# Side-chain swaps in a minibinder against a HicA family toxin

The starting design is a helical minibinder of 74 residues with no well-defined position on its target, a HicA family toxin from a type II toxin-antitoxin system of Pseudomonadota. Nothing here is measured: all structures and effects on binding are computed predictions.

Target sequence: MGNIPVLKPREVVALLEILGFTEIRQRGSHKQFRHPDGRCTTVPFHAGRDISPVLLRQIAKDIGMTVGELLKFLV

Starting binder sequence: HESAEERRERELRQARLSLISLMRLVRIAKGSAEAERLGRMLKEAYARFRRGEISSEEFVRIFRELQKRVVKLI

Co-folded model of the target and the binder:
Amino acid sequence: MGNIPVLKPREVVALLEILGFTEIRQRGSHKQFRHPDGRCTTVPFHAGRDISPVLLRQIAKDIGMTVGELLKFLV
Amino acid sequence: HESAEERRERELRQARLSLISLMRLVRIAKGSAEAERLGRMLKEAYARFRRGEISSEEFVRIFRELQKRVVKLI
């Protein structure tokens, strides 16, 4: 098990978009994403605040993927 | 409250968008005959769903299985 990286919010949003998720709502600095198949997740989008490994793991779990699978879509 | 007709239209739209999203992932896995086969399997499931042969829930289950398999090939 390797270390899970710290990603910028824009990087996480890009991963979600490649996987077919789109933003359906923003409440404050939190963006909600939904896939046409009904899966949902939320990404905090604060300037200067990275996405922690713990949060990245939760996002992956929300969308039914491992972090390893999700990271394949980093550019 | 959503009518039966409105629900069917939503389910068809959801299925079409899911198909489109998987076909994009199949393009990312280009050069993989297995990814292309998985994409064709979803197209067949979509046609069955449109004909009423499988439910929206069955289609979503098939979609999620096929997407997970395509991602493994990337």

Each trial alters the current lead, initially the starting design, and is compared with it. Swaps are always in the binder, and carry forward only when the variant becomes the lead.

## Helix 3

Trial 1 swaps F to E at position 63, replacing an aromatic ring that has no assignable target partner with an acid. The variant is inferior by the score and is dropped. It has no reliable placement either, so contacts cannot explain the difference.

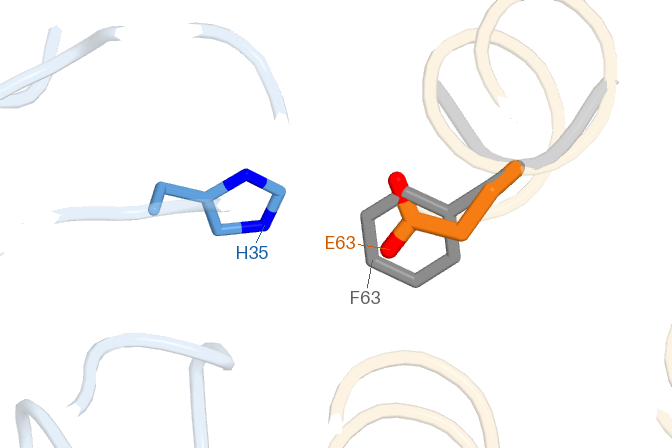
F to E at position 63 near target H35, with the old binder laid onto the new pose, the old side chain gray, the new one orange and the target blue. Dashes in these pictures mark polar contacts in a single prediction; some don't hold up in repeat predictions, and the text doesn't count them.

Trial 2 swaps K to R at positions 68 and 72, where neither lysine has defined contacts. The pair is predicted to stabilize the complex and gives the new lead. The binder now takes a definite position, with helices 1 and 3 against the target. Binder R72 forms a salt bridge with target E69 and a backbone hydrogen bond with target K72, while binder R68 finds no consistent partner. Arginine's guanidinium group pairs well with a carboxylate, which may help, but neither swap is tested alone.

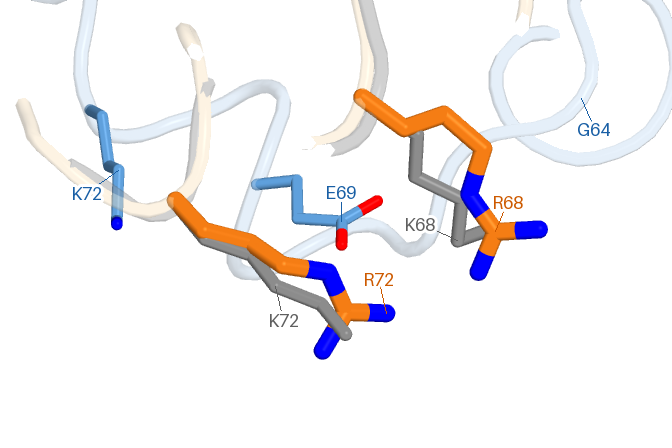
K to R at positions 68 and 72, with target G64, E69 and K72.

## Helix 1 and the C-terminal end

Trial 3 combines S to H at position 18 with I to M at position 74. Binder S18, in helix 1, grazes target H35, P36 and D37, and the terminal I74 rests on target F73. The combination is predicted to be severely damaging, and the binder no longer docks reliably. A rigid imidazole may fit poorly beside this target loop, though the methionine could also contribute.

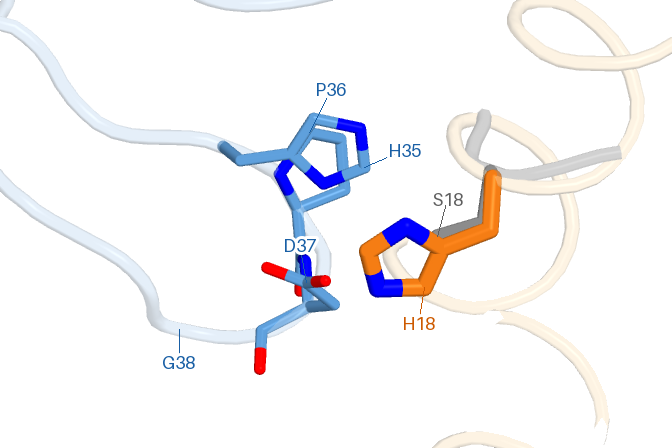
S to H at position 18, laid onto the earlier pose beside target H35, P36 and D37.

Trial 4 swaps S to F at position 18 and R to Q at position 72, changing the serine beside target P36 and the arginine paired with target E69. Together they are expected to reduce affinity sharply. No dependable binding position remains. The phenyl ring may crowd the loop, and neutral glutamine cannot form a salt bridge, but the two effects are not separable.

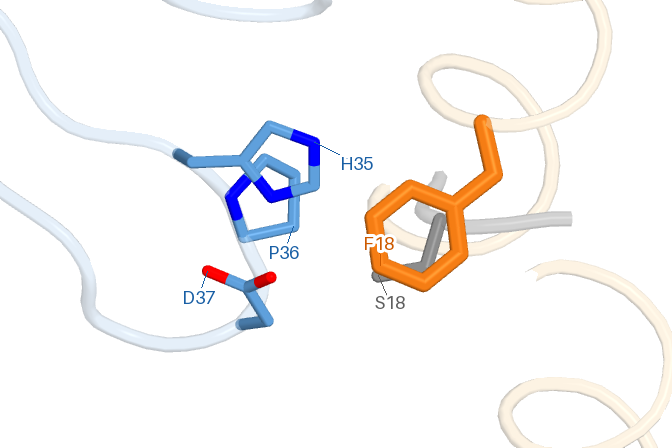
S to F at position 18, with target H35, P36 and D37.

Trial 5 pairs S to M at position 18 with I to V at position 74, altering the light contact with target H35 to D37 and the packing against target F73. By the score this variant is far inferior, and its placement is uncertain. Methionine needs more room than serine and valine has less reach than isoleucine; either change, or their combination, could be responsible.

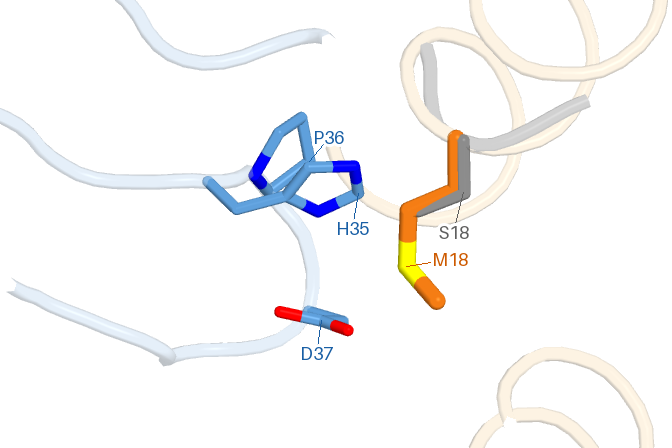
S to M at position 18, laid onto the earlier pose near target H35, P36 and D37.

Trial 6 swaps L to D at position 17 and L to V at position 25, both in helix 1. The first leucine lies against target P36, the second against target L19 and F73. The pair is predicted to destabilize the complex greatly, leaving no defined interface. Both swaps remove nonpolar surface, and aspartate probably adds the cost of partly burying a charge.

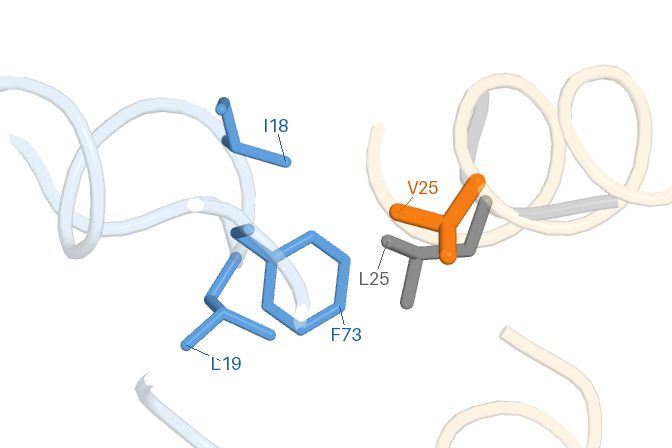
L to V at position 25, laid onto the earlier pose with target I18, L19 and F73.

Trial 7 makes one swap in helix 1, Q to L at position 14, where glutamine leans on target P36. It is predicted to be highly damaging and is enough to unsettle the docking. Although leucine can pack against proline, this site may need a polar tip, plausibly because the charged target R34 is nearby.

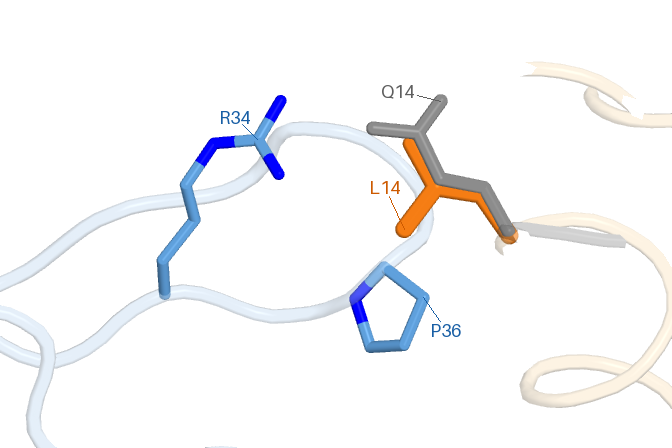
Q to L at position 14, laid onto the earlier pose beside target R34 and P36.

## Contacts around target P36, D37 and M65

Trial 8 swaps F to R at position 63 and R to Q at position 64. In the current lead, F63 sits against target H35 and D37. Binder R64 makes a salt bridge and a hydrogen bond to the backbone at target D37, and also touches the like-charged target R39. The variant is expected to have greatly reduced affinity, and it has no settled position. Moving the positive charge by one residue probably fails to replace the original ion pair and aromatic packing.

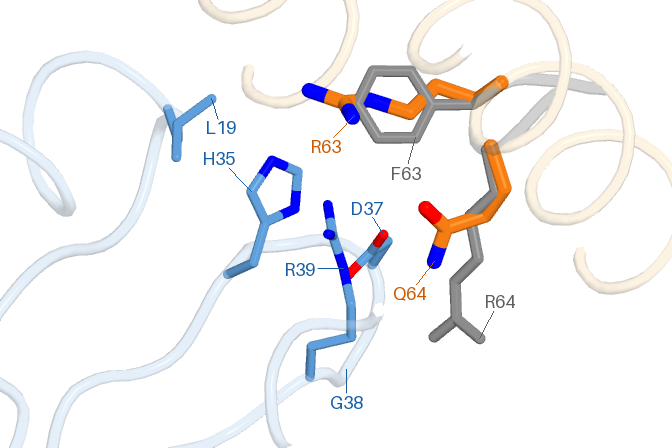
F to R at position 63 and R to Q at position 64, laid onto the earlier pose near target H35, D37 and R39.

Trial 9 swaps Q to W at position 67 in helix 3. The glutamine hydrogen-bonds to target R39 and the backbone of target L19, and contacts target M65. This swap alone is predicted to destabilize the complex severely, and no new contacts can be assigned. The indole is probably too bulky and cannot reproduce an amide's ability to both donate and accept hydrogen bonds.

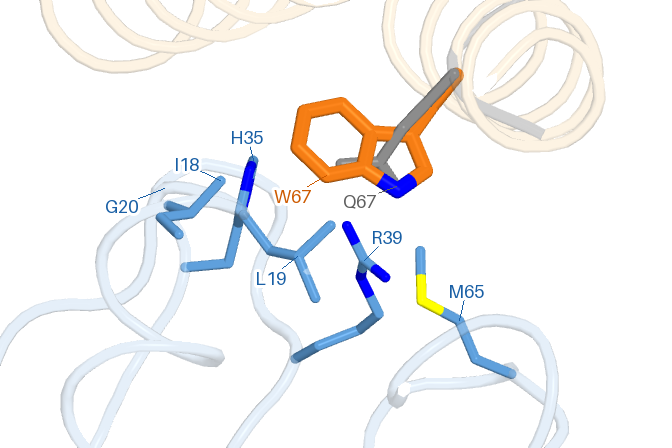
Q to W at position 67, laid onto the earlier pose among target L19, R39 and M65.

Trial 10 combines Q to L at position 14, beside target P36, with V to I at position 71. The helix 3 valine nestles against target M65, E69 and F73 and shares a backbone hydrogen bond with target K72. The result is far inferior by the score, without a clear docking position. Since L14 does similar harm alone, this says little about isoleucine.

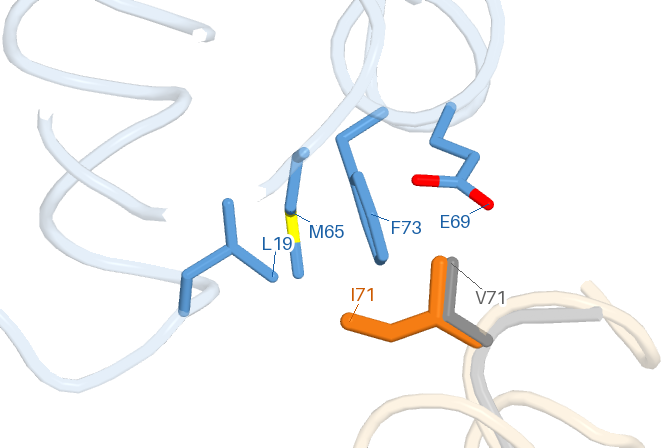
V to I at position 71, laid onto the earlier pose with target L19, M65, E69 and F73.

Trial 11 swaps S to H at position 21 and R to K at position 64. The helix 1 serine brushes target G20 and H35, and the arginine pairs with target D37. The swaps are predicted to be very damaging, and the interface becomes undefined. Histidine may overfill a narrow space, while lysine keeps arginine's charge without its hydrogen-bonding geometry.

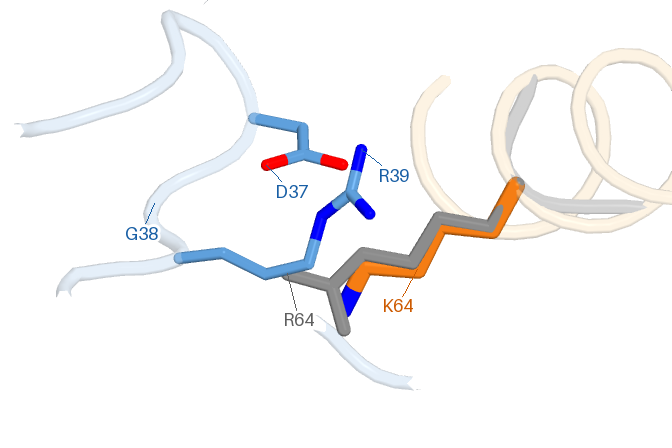
R to K at position 64, laid onto the earlier pose beside target D37, G38 and R39.

Trial 12 swaps V to F at position 71 and I to R at position 74, two residues that both touch target F73. This is expected to reduce affinity substantially. The binder cannot be placed with confidence. A ring at 71 may be too large for the space beside target M65 and F73, although the added terminal charge could matter too.

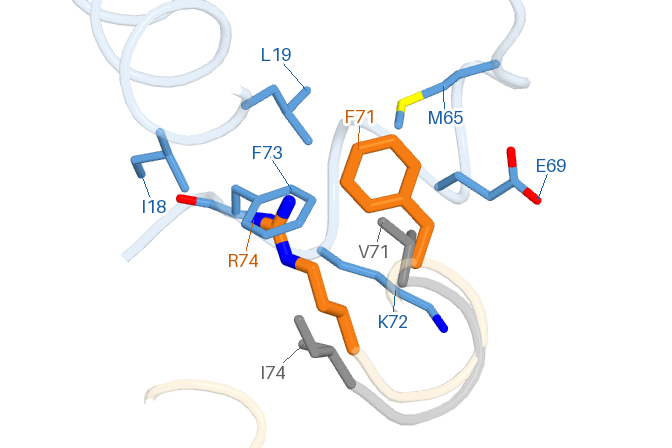
V to F at position 71 and I to R at position 74, laid onto the earlier pose near target M65, E69, K72 and F73.

Trial 13 swaps S to Y at position 18 and F to L at position 63, both of which face target H35 and D37. A large destabilization of the complex is predicted, with no trustworthy arrangement of the partners. Tyrosine may crowd the loop, as suspected for the other rings at 18, and leucine lacks phenylalanine's flat packing face.

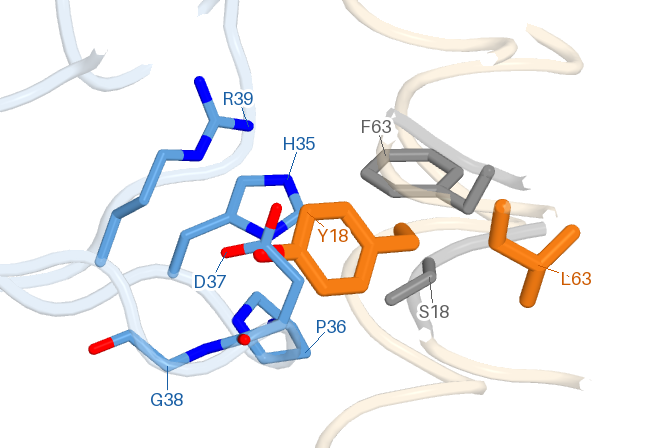
S to Y at position 18 and F to L at position 63, laid onto the earlier pose with target H35, P36 and D37.

Trial 14 swaps R to E at positions 64 and 72, whose arginines form salt bridges with target D37 and E69, respectively. The double charge reversal is predicted to be severely damaging. Defined docking is lost, most likely because acids would now face acids, though the share of each site is unknown.

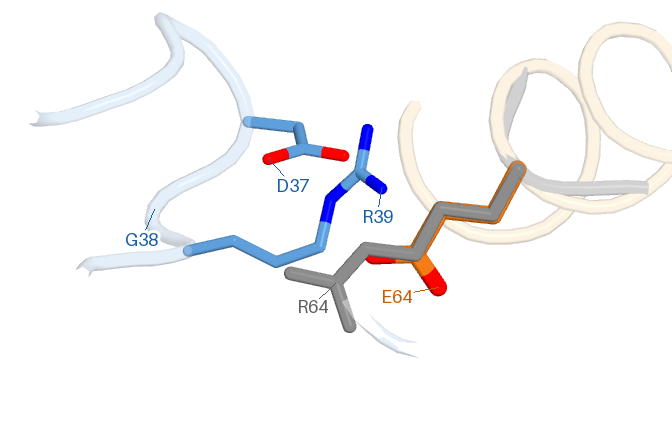
R to E at position 64, laid onto the earlier pose near target D37, G38 and R39.

Trial 15 combines Q to E at position 14 with V to I at position 71. The glutamine touches target P36, and the valine target M65, E69 and F73. The pair is expected to enhance affinity greatly, and the variant becomes the current lead.

Binder E14 keeps the proline contact and adds a salt bridge with target R34. Binder I71 retains valine's contacts, and I74 now also touches target K72. The gain comes despite the loss of the R72 salt bridge with target E69 and of the hydrogen bonds from binder R64 and Q67 to the target backbone. This variant differs from that of trial 10 only at position 14, so glutamate is strongly favored over leucine, probably for its charge. The contribution of isoleucine remains unresolved.

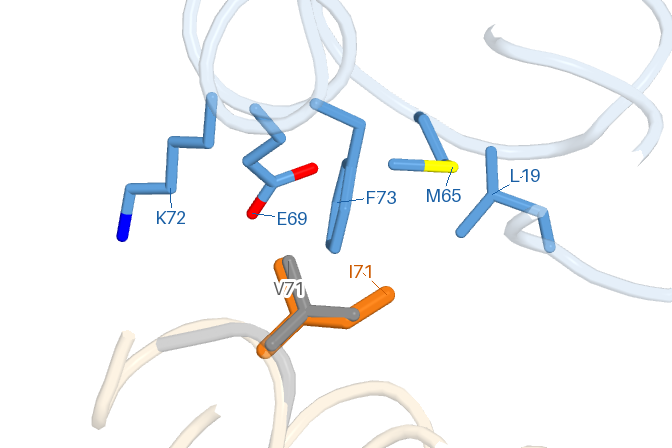
V to I at position 71, with target L19, M65, E69, K72 and F73.

## Contacts around target I18 and F73

Trial 16 swaps I to M at position 28, in helix 1, and I to E at position 74. Both isoleucines contact target F73, and the latter also target K72. The pair is predicted to be tolerated, with about no change, so the lead is kept. Binder M28 reaches target I18 as well as F73, E74 has no lasting contact, and binder R72 regains its salt bridge with target E69. Gains and losses may cancel, or the terminal packing may matter little.

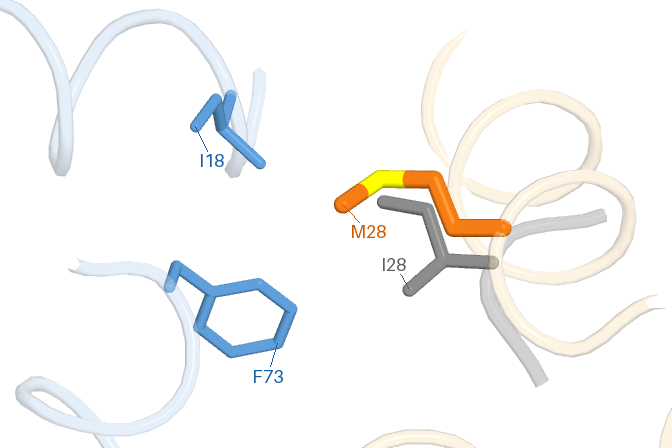
I to M at position 28, with target I18 and F73.

Trial 17 swaps S to T at position 18 and R to W at position 24. The serine skims target H35 to D37, and the helix 1 arginine only just reaches target E17 and I18. The variant is far inferior by the score and lacks a reliable placement. Such light contacts explain little, though threonine's lower helix propensity or tryptophan's bulk might interfere.

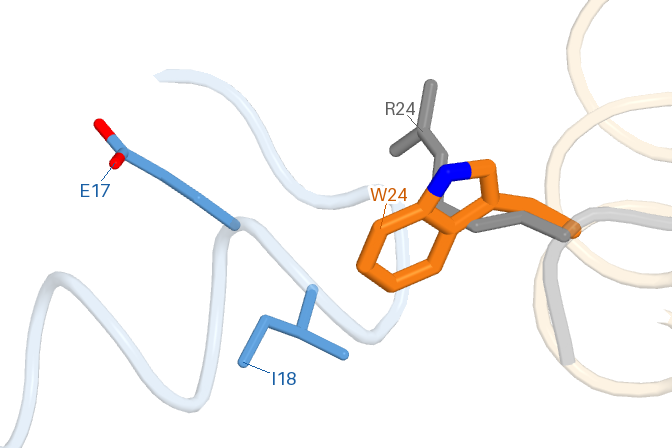
R to W at position 24, laid onto the earlier pose beside target E17 and I18.

Trial 18 swaps E to F at position 14 and I to G at position 71, replacing the partner of target R34 and the side chain against target M65, E69 and F73. These swaps are predicted to destabilize the complex heavily, and no clear interface survives. Losing both an ion pair and nonpolar packing is the likely cause, and glycine may also loosen helix 3.

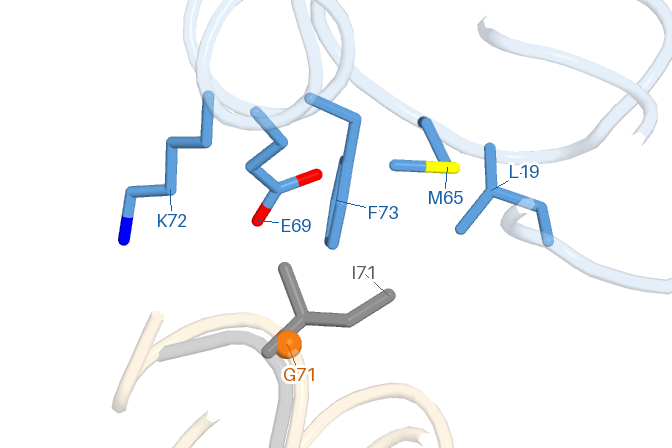
I to G at position 71, laid onto the earlier pose with target M65, E69 and F73.

## The target loop at P36 and D37

Trial 19 swaps S to M at position 18 alone, where serine lightly touches target H35, P36 and D37. The swap is predicted to be advantageous and is carried forward. Binder M18 packs against target P36 and D37, and binder S21 gains a hydrogen bond to the backbone of target L19. A flexible, unbranched chain can probably follow the loop's surface. The result of trial 5 may therefore reflect its valine at 74 or the absence of binder E14 and I71.

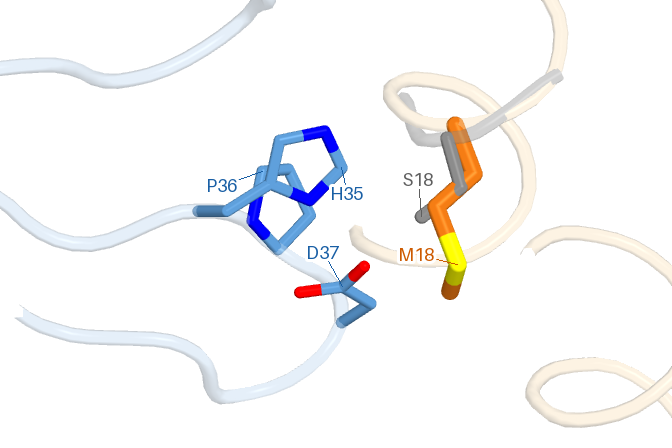
S to M at position 18, with target H35, P36 and D37.

## The whole interface

The best design is that of trial 19, which is far superior to the start by the score and has a confidently predicted interface. It carries Q to E at position 14, S to M at position 18, V to I at position 71, and K to R at positions 68 and 72.

Final binder sequence: HESAEERRERELREARLMLISLMRLVRIAKGSAEAERLGRMLKEAYARFRRGEISSEEFVRIFRELQRRVIRLI

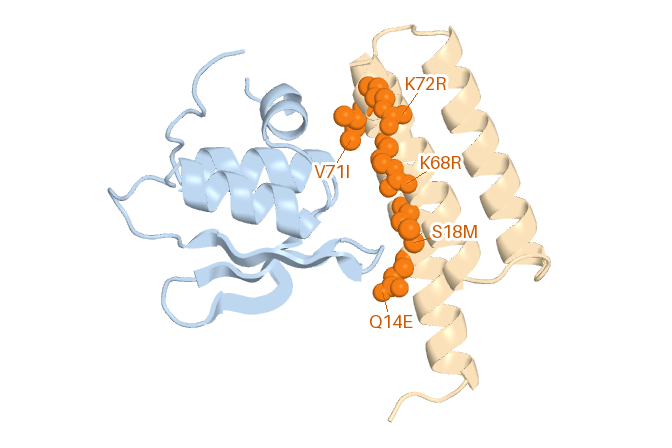
The final complex, with the target pale blue, the binder pale orange and side chains that differ from the start as orange spheres.

The predictions favor a binder whose two helices cover the target's R34 to R39 segment and its nonpolar patch around M65 and F73. On helix 1, this means an acid at 14 for target R34, leucine at 17 and flexible methionine at 18 against target P36, a small polar residue at 21, and aliphatic residues at 25 and 28 against target F73. On helix 3, it means an aromatic ring at 63 against target H35, arginine at 64 for target D37, glutamine at 67 for target R39, and a branched aliphatic residue at 71. Arginines at 68 and 72 are favored as a pair, although neither holds a steady contact in the final complex.

The clearest swaps to avoid are leucine at 14 and tryptophan at 67, each predicted to be damaging alone. On the weaker evidence of paired swaps, the predictions also disfavor rings at 18 and 21, phenylalanine or glycine at 71, and acids at 17, 64 and 72.